# Minibinder design against an MTH1187 family thiamine-binding protein

A valine near the end of a helix, with a phenylalanine just before it, gives this site a hydrophobic patch amid charged side chains and glycine-containing loops. The target is an MTH1187 family thiamine-binding protein from unclassified Cyanobacteriota, and the binder has 66 residues, with two helices joined by a loop. All structures and outcomes here are computational: each verdict comes from a predicted interface, not from an experiment.

Target sequence: MPHVLVQVHLVPIGTGSTSVSRYVAAAEKVLRAQAERYGIKHQLHPMSSTLEGDLDAIYAVVRQMQEAMFVEGALRVSTSLRIDDRRDKPPRAMGSKVDSVNAKL

Starting binder: SNEAKAEYTAAFSKFARKMVPKRVKYLKENGISGDPSEETLAAFKEKMSPEYKAFEETMERLGAKI

Here is the predicted structure of the unmutated complex.
């Protein structure tokens, strides 16, 4: 399976609050626990998470993150993924992509 | 293994699919038509405490196989 970069954004709905931090925390706990098992690098941002690793592994962990939000109390979850799947060259690490842009400035 | 990882994910999904309809029914029975409060969600979890405990035990067991 390809080694990819993925930006993931999960939005829980039906939580009884405009604050979603409890549900984001539930999904993040899953990500942290499973990332080591699946060999996924991850970084939390204010509005999303960036994941790096095997595409099948990332799909599985994102599926578990969604389920964690439902278990926590969400009635609906909207999940967005943006996948950078490069196969013409060796896969880029997250920092490598930024470094490549900086070197061309 | 890939089989152990798939079993873990399936168990997670199975529990979520079971709990959401039960929660919706609980909200309706308590006259809640909008978004439930955190207190209401906590009350539901307490009512379903044996099921949540069994789920946690299952996920610990399956996670150990990964």
């Amino acid at each position: 399976m390809p080694h990819v970069l993925v930006q993931v954004h999960l939005v829980p709905i039906g939580t009884g609050s405009t604050s979603v931090s409890r549900y984001v925390a539930a999904a993040e706990k899953v990500l942290r626990a499973q990332a080591e098992r699946y060999g996924i690098k991850h970084q939390l941002h204010p509005m999303s998470s960036t994941l790096e690793g095997d595409l099948d592994a990332i799909y599985a962990v994102v599926r578990q993150m969604q389920e964690a939000m439902f278990v926590e109390g969400a009635l609906r979850v909207s999940t967005s993924l943006r996948i950078d799947d490069r196969r013409d060259k060796p896969p880029r690490a997250m920092g490598s992509k930024v470094d490549s842009v900086n070197a061309k400035l | 293994s890939n089989e152990a990882k798939a079993e873990y994910t399936a168990a997670f999904s199975k529990f979520a699919r079971k709990m959401v309809p039960k929660r919706v029914k609980y909200l309706k029975e308590n006259g809640i038509s909008g978004d439930p409060s955190e207190e209401t969600l906590a009350a539901f979890k307490e009512k379903m405490s044996p099921e949540y405990k069994a789920f946690e035990e299952t996920m610990e067991r399956l996670g150990a196989k990964i």

Substitutions are always in the binder. Each step is made on, and compared with, the reference, meaning the best design so far. Substitutions are carried forward only when the reference changes.

1. P36A+L41M+Y52K reduces predicted binding. In the reference, loop residue Pro36 makes a backbone hydrogen bond to target Gly16, while in helix 2 Leu41 rests on target Thr15 and Tyr52 both covers target Val71 and bonds to its backbone. The variant has no reliable pose. Losing the tyrosine's ring and hydroxyl is a plausible cause, but no substitution is isolated.

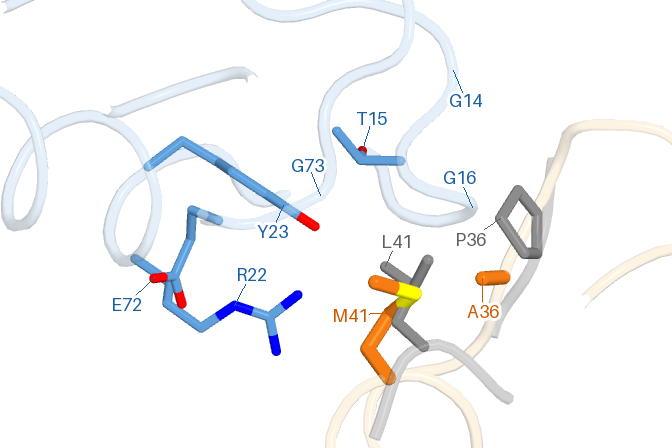
L41M and P36A near target Gly14, Thr15 and Gly16, with old side chains gray, new ones orange and target residues blue. Throughout, dashed lines are the polar contacts of just the one model drawn; the text counts only contacts that most of the models share.

2. With A64K, predicted binding is unchanged. Ala64 in helix 2 has no lasting target contact, and the lysine only grazes target Arg37. The starting design remains the reference.

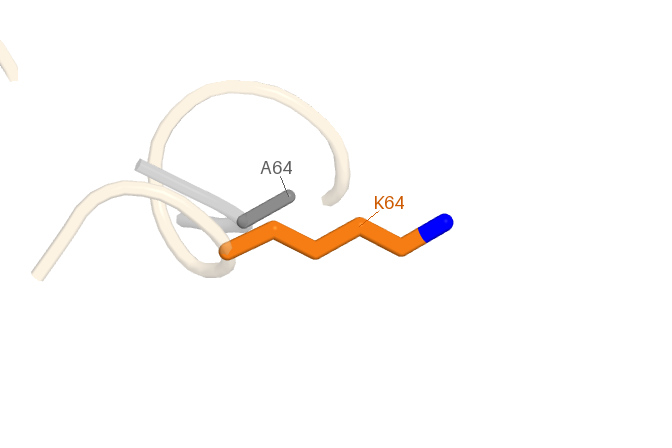
A64K, with no target residue close enough to draw.

3. Y8M+S13K+E38Q is predicted to bind more weakly, and its placement is uncertain. In helix 1, Tyr8 normally hydrogen-bonds to target Gln34, and Ser13 to target Arg63 and Glu67; Glu38 only skims target Arg22. Methionine lacks the hydroxyl, and lysine would bring positive charge near Arg63, so either could contribute.

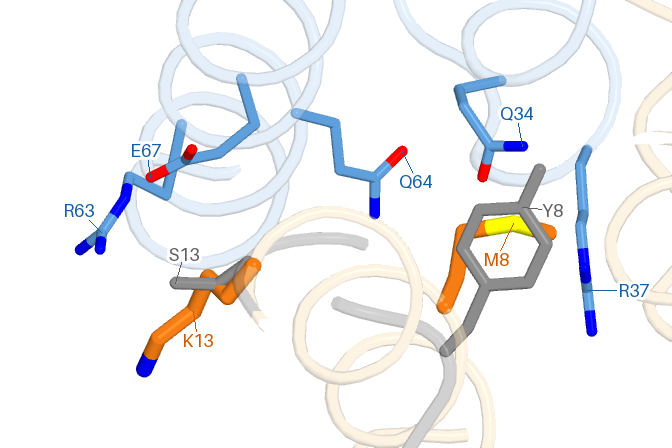
Y8M and S13K with target Gln34, Arg63, Gln64 and Glu67.

4. Computed binding goes down with K5L+F12H+D35P. In the reference, Lys5 lies against target Tyr38, Asp35 brushes the target's Gly14 and Gly16, and Phe12 in helix 1 spans target Val30, Gln64, Glu67, Ala68 and Val71. A polar histidine may suit that partly hydrophobic surface poorly, though without a dependable pose this is conjecture.

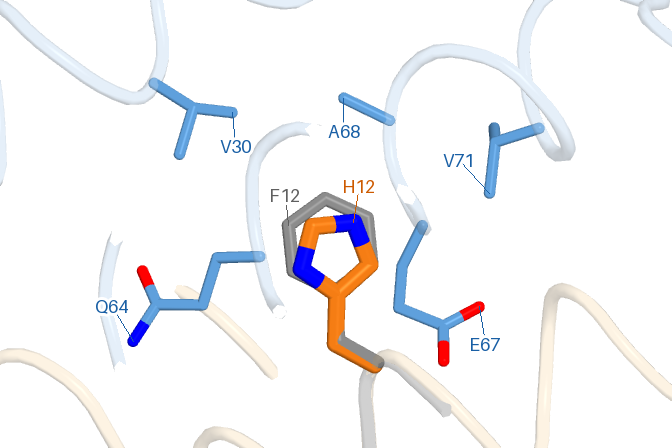
F12H with target Val30, Gln64, Glu67, Ala68 and Val71.

5. F12L+P21K+L41I increases predicted affinity greatly and becomes the reference. Leu12 touches less than the phenylalanine did, keeping only target Gln64 and Glu67. Ile41 takes over the contact with target Thr15, and position 21 stays clear of the target. The contacts do not explain the gain. Leucine may fit more easily, or removing a proline may steady helix 1, but the three effects cannot be separated.

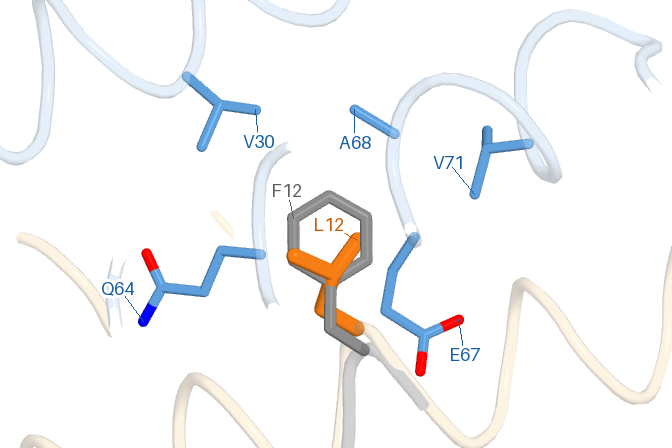
F12L with target Val30, Gln64, Glu67, Ala68 and Val71.

6. Predicted affinity decreases sharply with K5W+I41G+G63S. Trp5 adds packing on target Gln34 and Gln64 and a hydrogen bond to target Tyr38. However, Gly41 leaves target Thr15 uncovered, and Ser63 lacks the backbone bond that glycine made to target Arg37. The binder's Thr9 and Ser13 also lose their bonds to target Gln64 and Glu67. These losses, perhaps with a glycine loosening helix 2, seem to outweigh the new contacts.

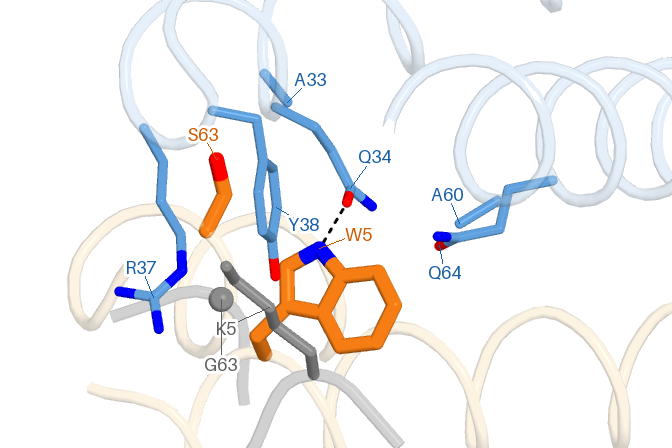
K5W and G63S with target Ala33, Gln34, Arg37, Tyr38 and Gln64.

7. D35L is predicted to bind worse. The loop aspartate hardly reaches target Gly14, whereas leucine packs against it, so the contacts offer no explanation. This probably exposed position may prefer a polar residue.

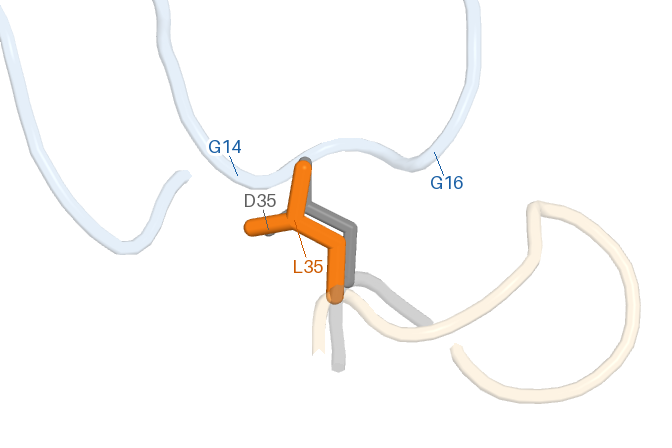
D35L beside target Gly14 and Gly16.

8. K5L+L27N+D35F reduces predicted binding. Leu5 stays on target Tyr38, adds a backbone hydrogen bond to it and reaches target Ala60. Phe35 packs on target Ile13 and Gly14, while Asn27, like the leucine before it, only grazes target Leu75. The binder's Arg23 loses its bond to the backbone of target Ala74. As in step 7, extra hydrophobic contact at position 35 comes without a predicted benefit.

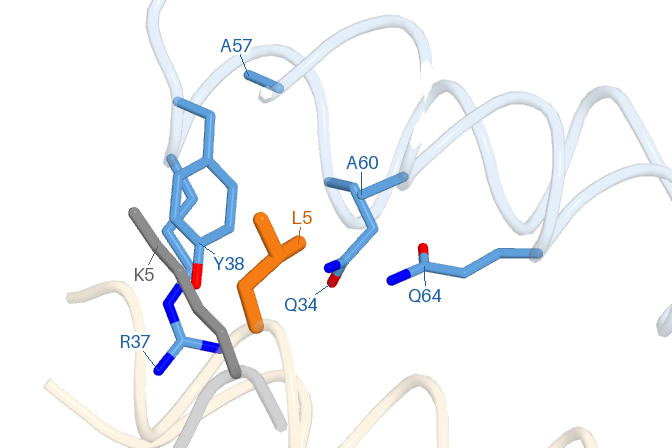
K5L with target Arg37, Tyr38 and Ala60.

9. For F15H+L27I+F55M, computed binding goes down. Phe15 in helix 1 and Phe55 in helix 2 both press on target Val71. Met55 keeps that contact, but His15 nearly loses it, and position 27 remains marginal to target Leu75. Thinner hydrophobic cover over the valine is a reasonable explanation.

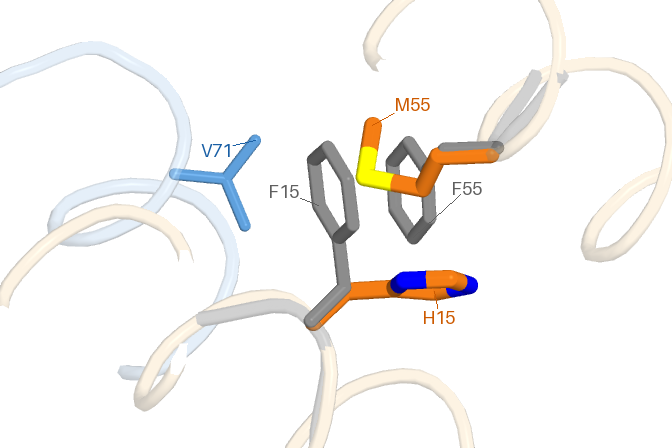
F15H and F55M around target Val71.

10. S33T leaves predicted binding essentially the same. Neither serine nor threonine at this loop position makes steady contact with the target, and the substitution is not kept.

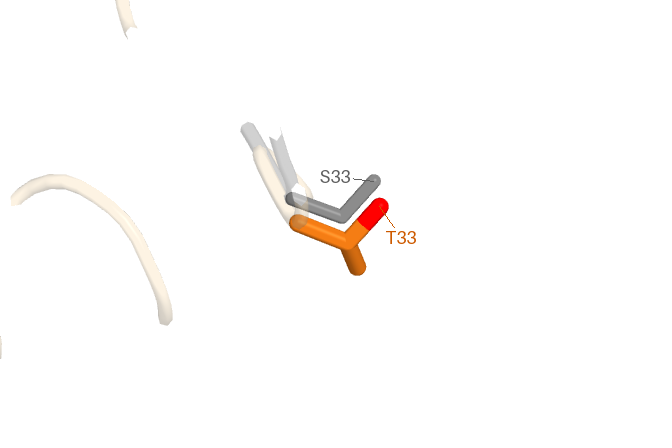
S33T, with no target residue near enough to show.

11. A16Y is predicted to bind far more weakly. Ala16 in helix 1 sits against target Glu67, and the tyrosine variant cannot be placed with confidence. The helices probably approach too closely here to admit an aromatic ring.

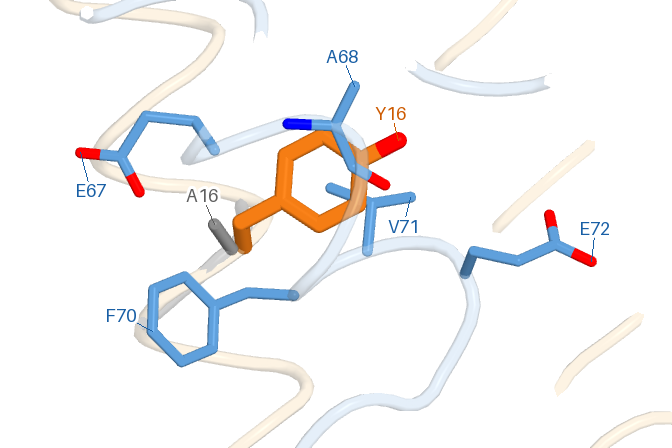
A16Y laid onto the reference's pose, with target Glu67, Ala68, Phe70 and Val71.

12. Predicted affinity decreases steeply with L12K. Lysine packs on the same target residues as leucine, Gln64 and Glu67, so the contacts alone do not account for it. Despite the nearby glutamate, the likely cost is burying a charge beside target Val30, Ala68 and Val71. The histidine variant in step 4 is consistent with a preference for a nonpolar residue.

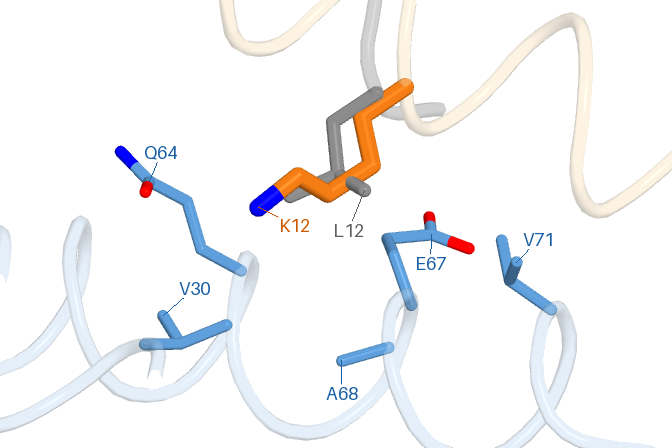
L12K with target Val30, Gln64, Glu67, Ala68 and Val71.

13. V24P is predicted to bind much worse. Both residues only skim target Leu75, but neighboring Arg23 loses its hydrogen bond to the backbone of target Ala74. Proline lacks a backbone NH and probably distorts helix 1 where it positions this arginine.

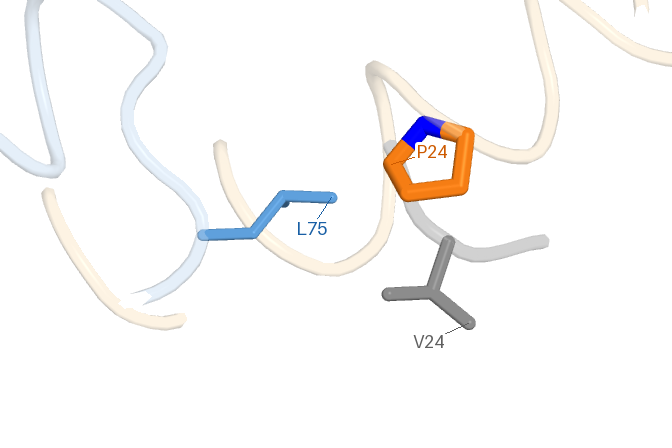
V24P near target Leu75.

14. With Y8T+T9S+R23W, predicted binding is reduced. Thr8 still touches target Gln34 but trades the tyrosine's hydrogen bond there for one to target Arg37. Ser9 packs on target Gln64 instead of bonding to it. Arg23 had bonded to the backbone of target Phe70, Gly73 and Ala74; tryptophan keeps only the Gly73 bond and leans on target Leu75. Phe55 also leaves target Val71. Losing arginine's multiple hydrogen-bond donors may matter, although it is not tested alone.

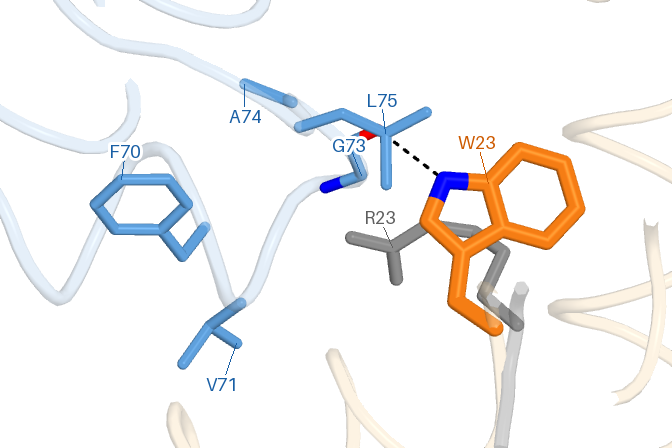
R23W with target Phe70, Gly73, Ala74 and Leu75.

15. F15Y+V24R+E38D sends computed binding far down. Tyr15 largely loses the phenylalanine's contact with target Val71, and Arg24 remains as peripheral to target Leu75 as the valine was. At the start of helix 2, Glu38 had packed on and bonded to target Ser17; the shorter Asp38 pairs with target Arg22 instead. The new salt bridge apparently cannot offset the other changes.

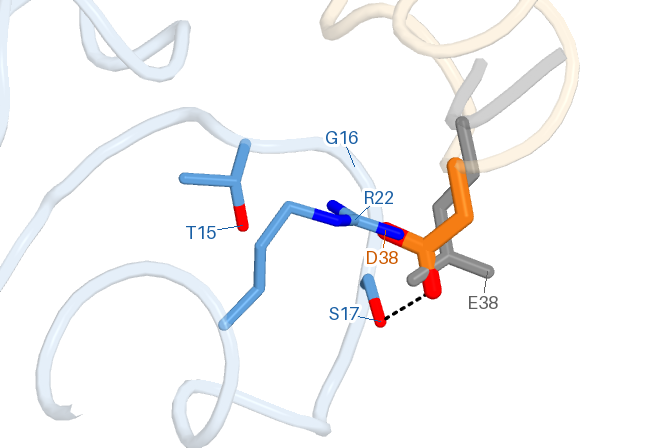
E38D with target Thr15, Gly16, Ser17 and Arg22.

16. T9S is predicted to bind more tightly and becomes the reference. Serine exchanges the threonine's hydrogen bond to target Gln64 for simple packing. Along helix 1, Lys5 reaches target Arg37, and Tyr8 shifts from target Gln64 toward Val30 and Ala33. Ser13 loses its bond to target Arg63, but the binder's Arg17 also moves clear of that like charge. Removing a methyl group may let the helix settle better. This result suggests that the loss in step 14 comes from the other substitutions.

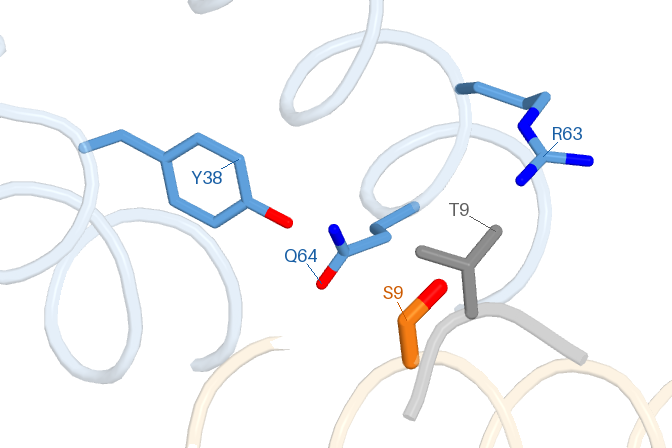
T9S with target Tyr38, Arg63 and Gln64.

17. Predicted binding holds level with E46K. This helix 2 position has no regular target contact with either charge, and the reference stays as it is.

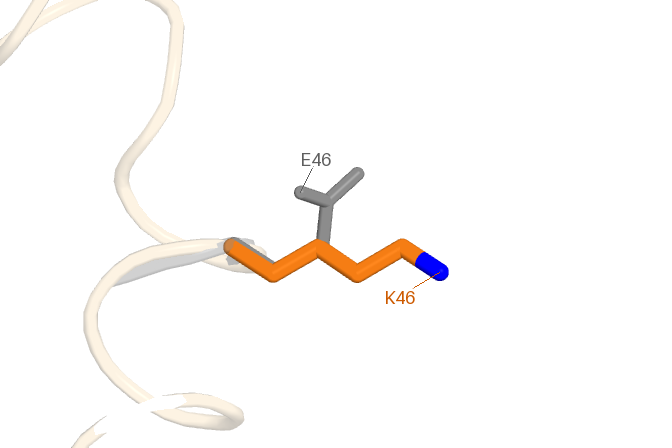
E46K, with no target residue within drawing range.

18. S37P+E38R+Y52I greatly reduces predicted binding and yields no trustworthy pose. In the reference, Ser37 and Glu38 lightly touch the target loop at Thr15 and Gly16, and Tyr52 holds target Val71. Arginine at 38 could repel target Arg22, and isoleucine cannot supply the tyrosine's hydrogen bond. Step 1 also replaces Tyr52 and loses its pose, though again with other substitutions.

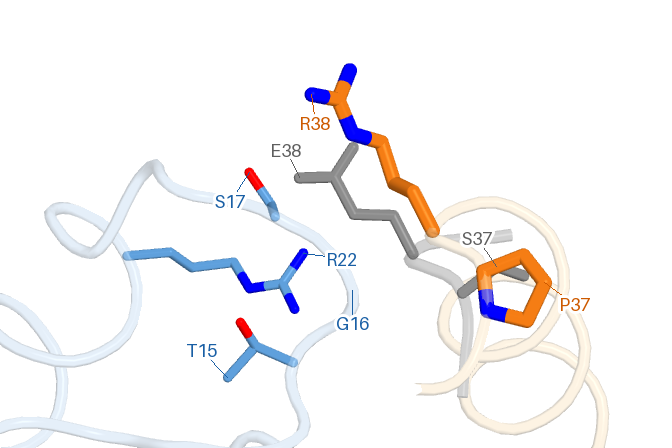
E38R and S37P with target Thr15, Gly16, Ser17 and Arg22.

19. With I66P, predicted affinity increases, and the substitution is kept. Neither the reference's isoleucine nor the proline steadily contacts the target from this terminal position, and Tyr8 loses its packing on target Val30 and Ala33. The contacts leave the gain unexplained; proline may restrain the tail near target Arg37.

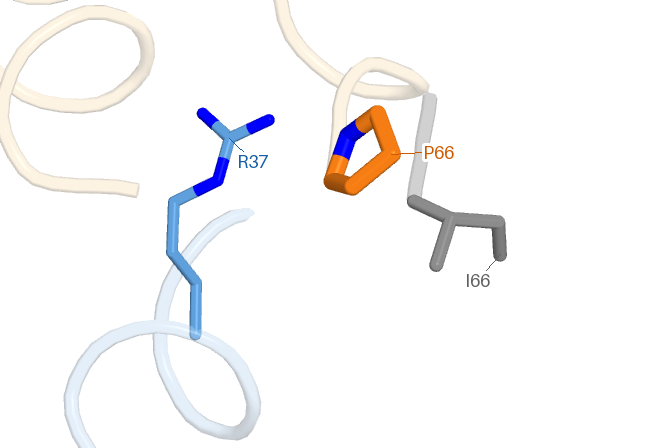
I66P near target Arg37.

The best design is that of step 19, carrying T9S+F12L+P21K+L41I+I66P. It has a confidently modelled interface and is predicted to bind far better than the start.

Final binder: SNEAKAEYSAALSKFARKMVKKRVKYLKENGISGDPSEETIAAFKEKMSPEYKAFEETMERLGAKP

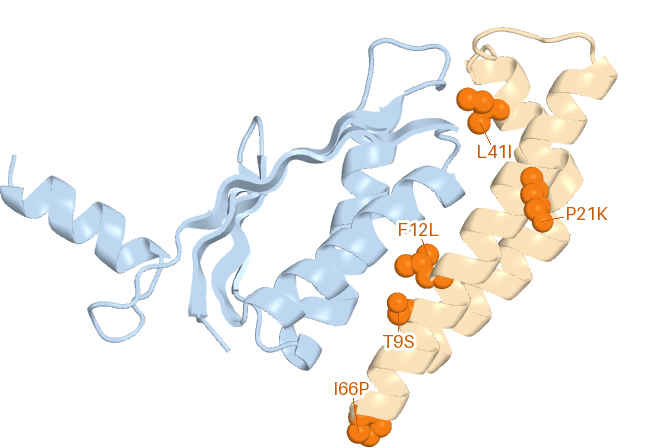
The final complex, with the target pale blue, the binder pale orange and side chains that differ from the start as orange spheres.

The predictions favor a binder that covers target Val71 with aromatic rings, here Phe15, Tyr52 and Phe55, with Val20 against target Phe70. Along the target's Gln64 and Glu67, they favor compact side chains: serine at 9, nonpolar leucine at 12, hydrogen-bonding serine at 13 and alanine at 16.

Around this center, the best models keep Arg23 bonded to the target backbone at Phe70 and Ala74, and Lys45 paired with target Glu72. Pro36 and Ile41 hold the target loop from Gly14 to Gly16, and acidic Glu38 meets target Ser17 and Arg22. At the other end, Lys5 and Tyr8 lie on target Tyr38 and Gln34, while the backbone of binder residues 62, 63 and 65 bonds to target Arg37. Support for most of these comes from contacts and combined substitutions.

Single substitutions give the clearest warnings: the predictions disfavor a positive charge at 12, a bulky ring at 16, proline at 24 and a hydrophobic leucine at 35. Positions 33, 46 and 64 tolerate the changes tried, and added contacts alone do not signal tighter predicted binding.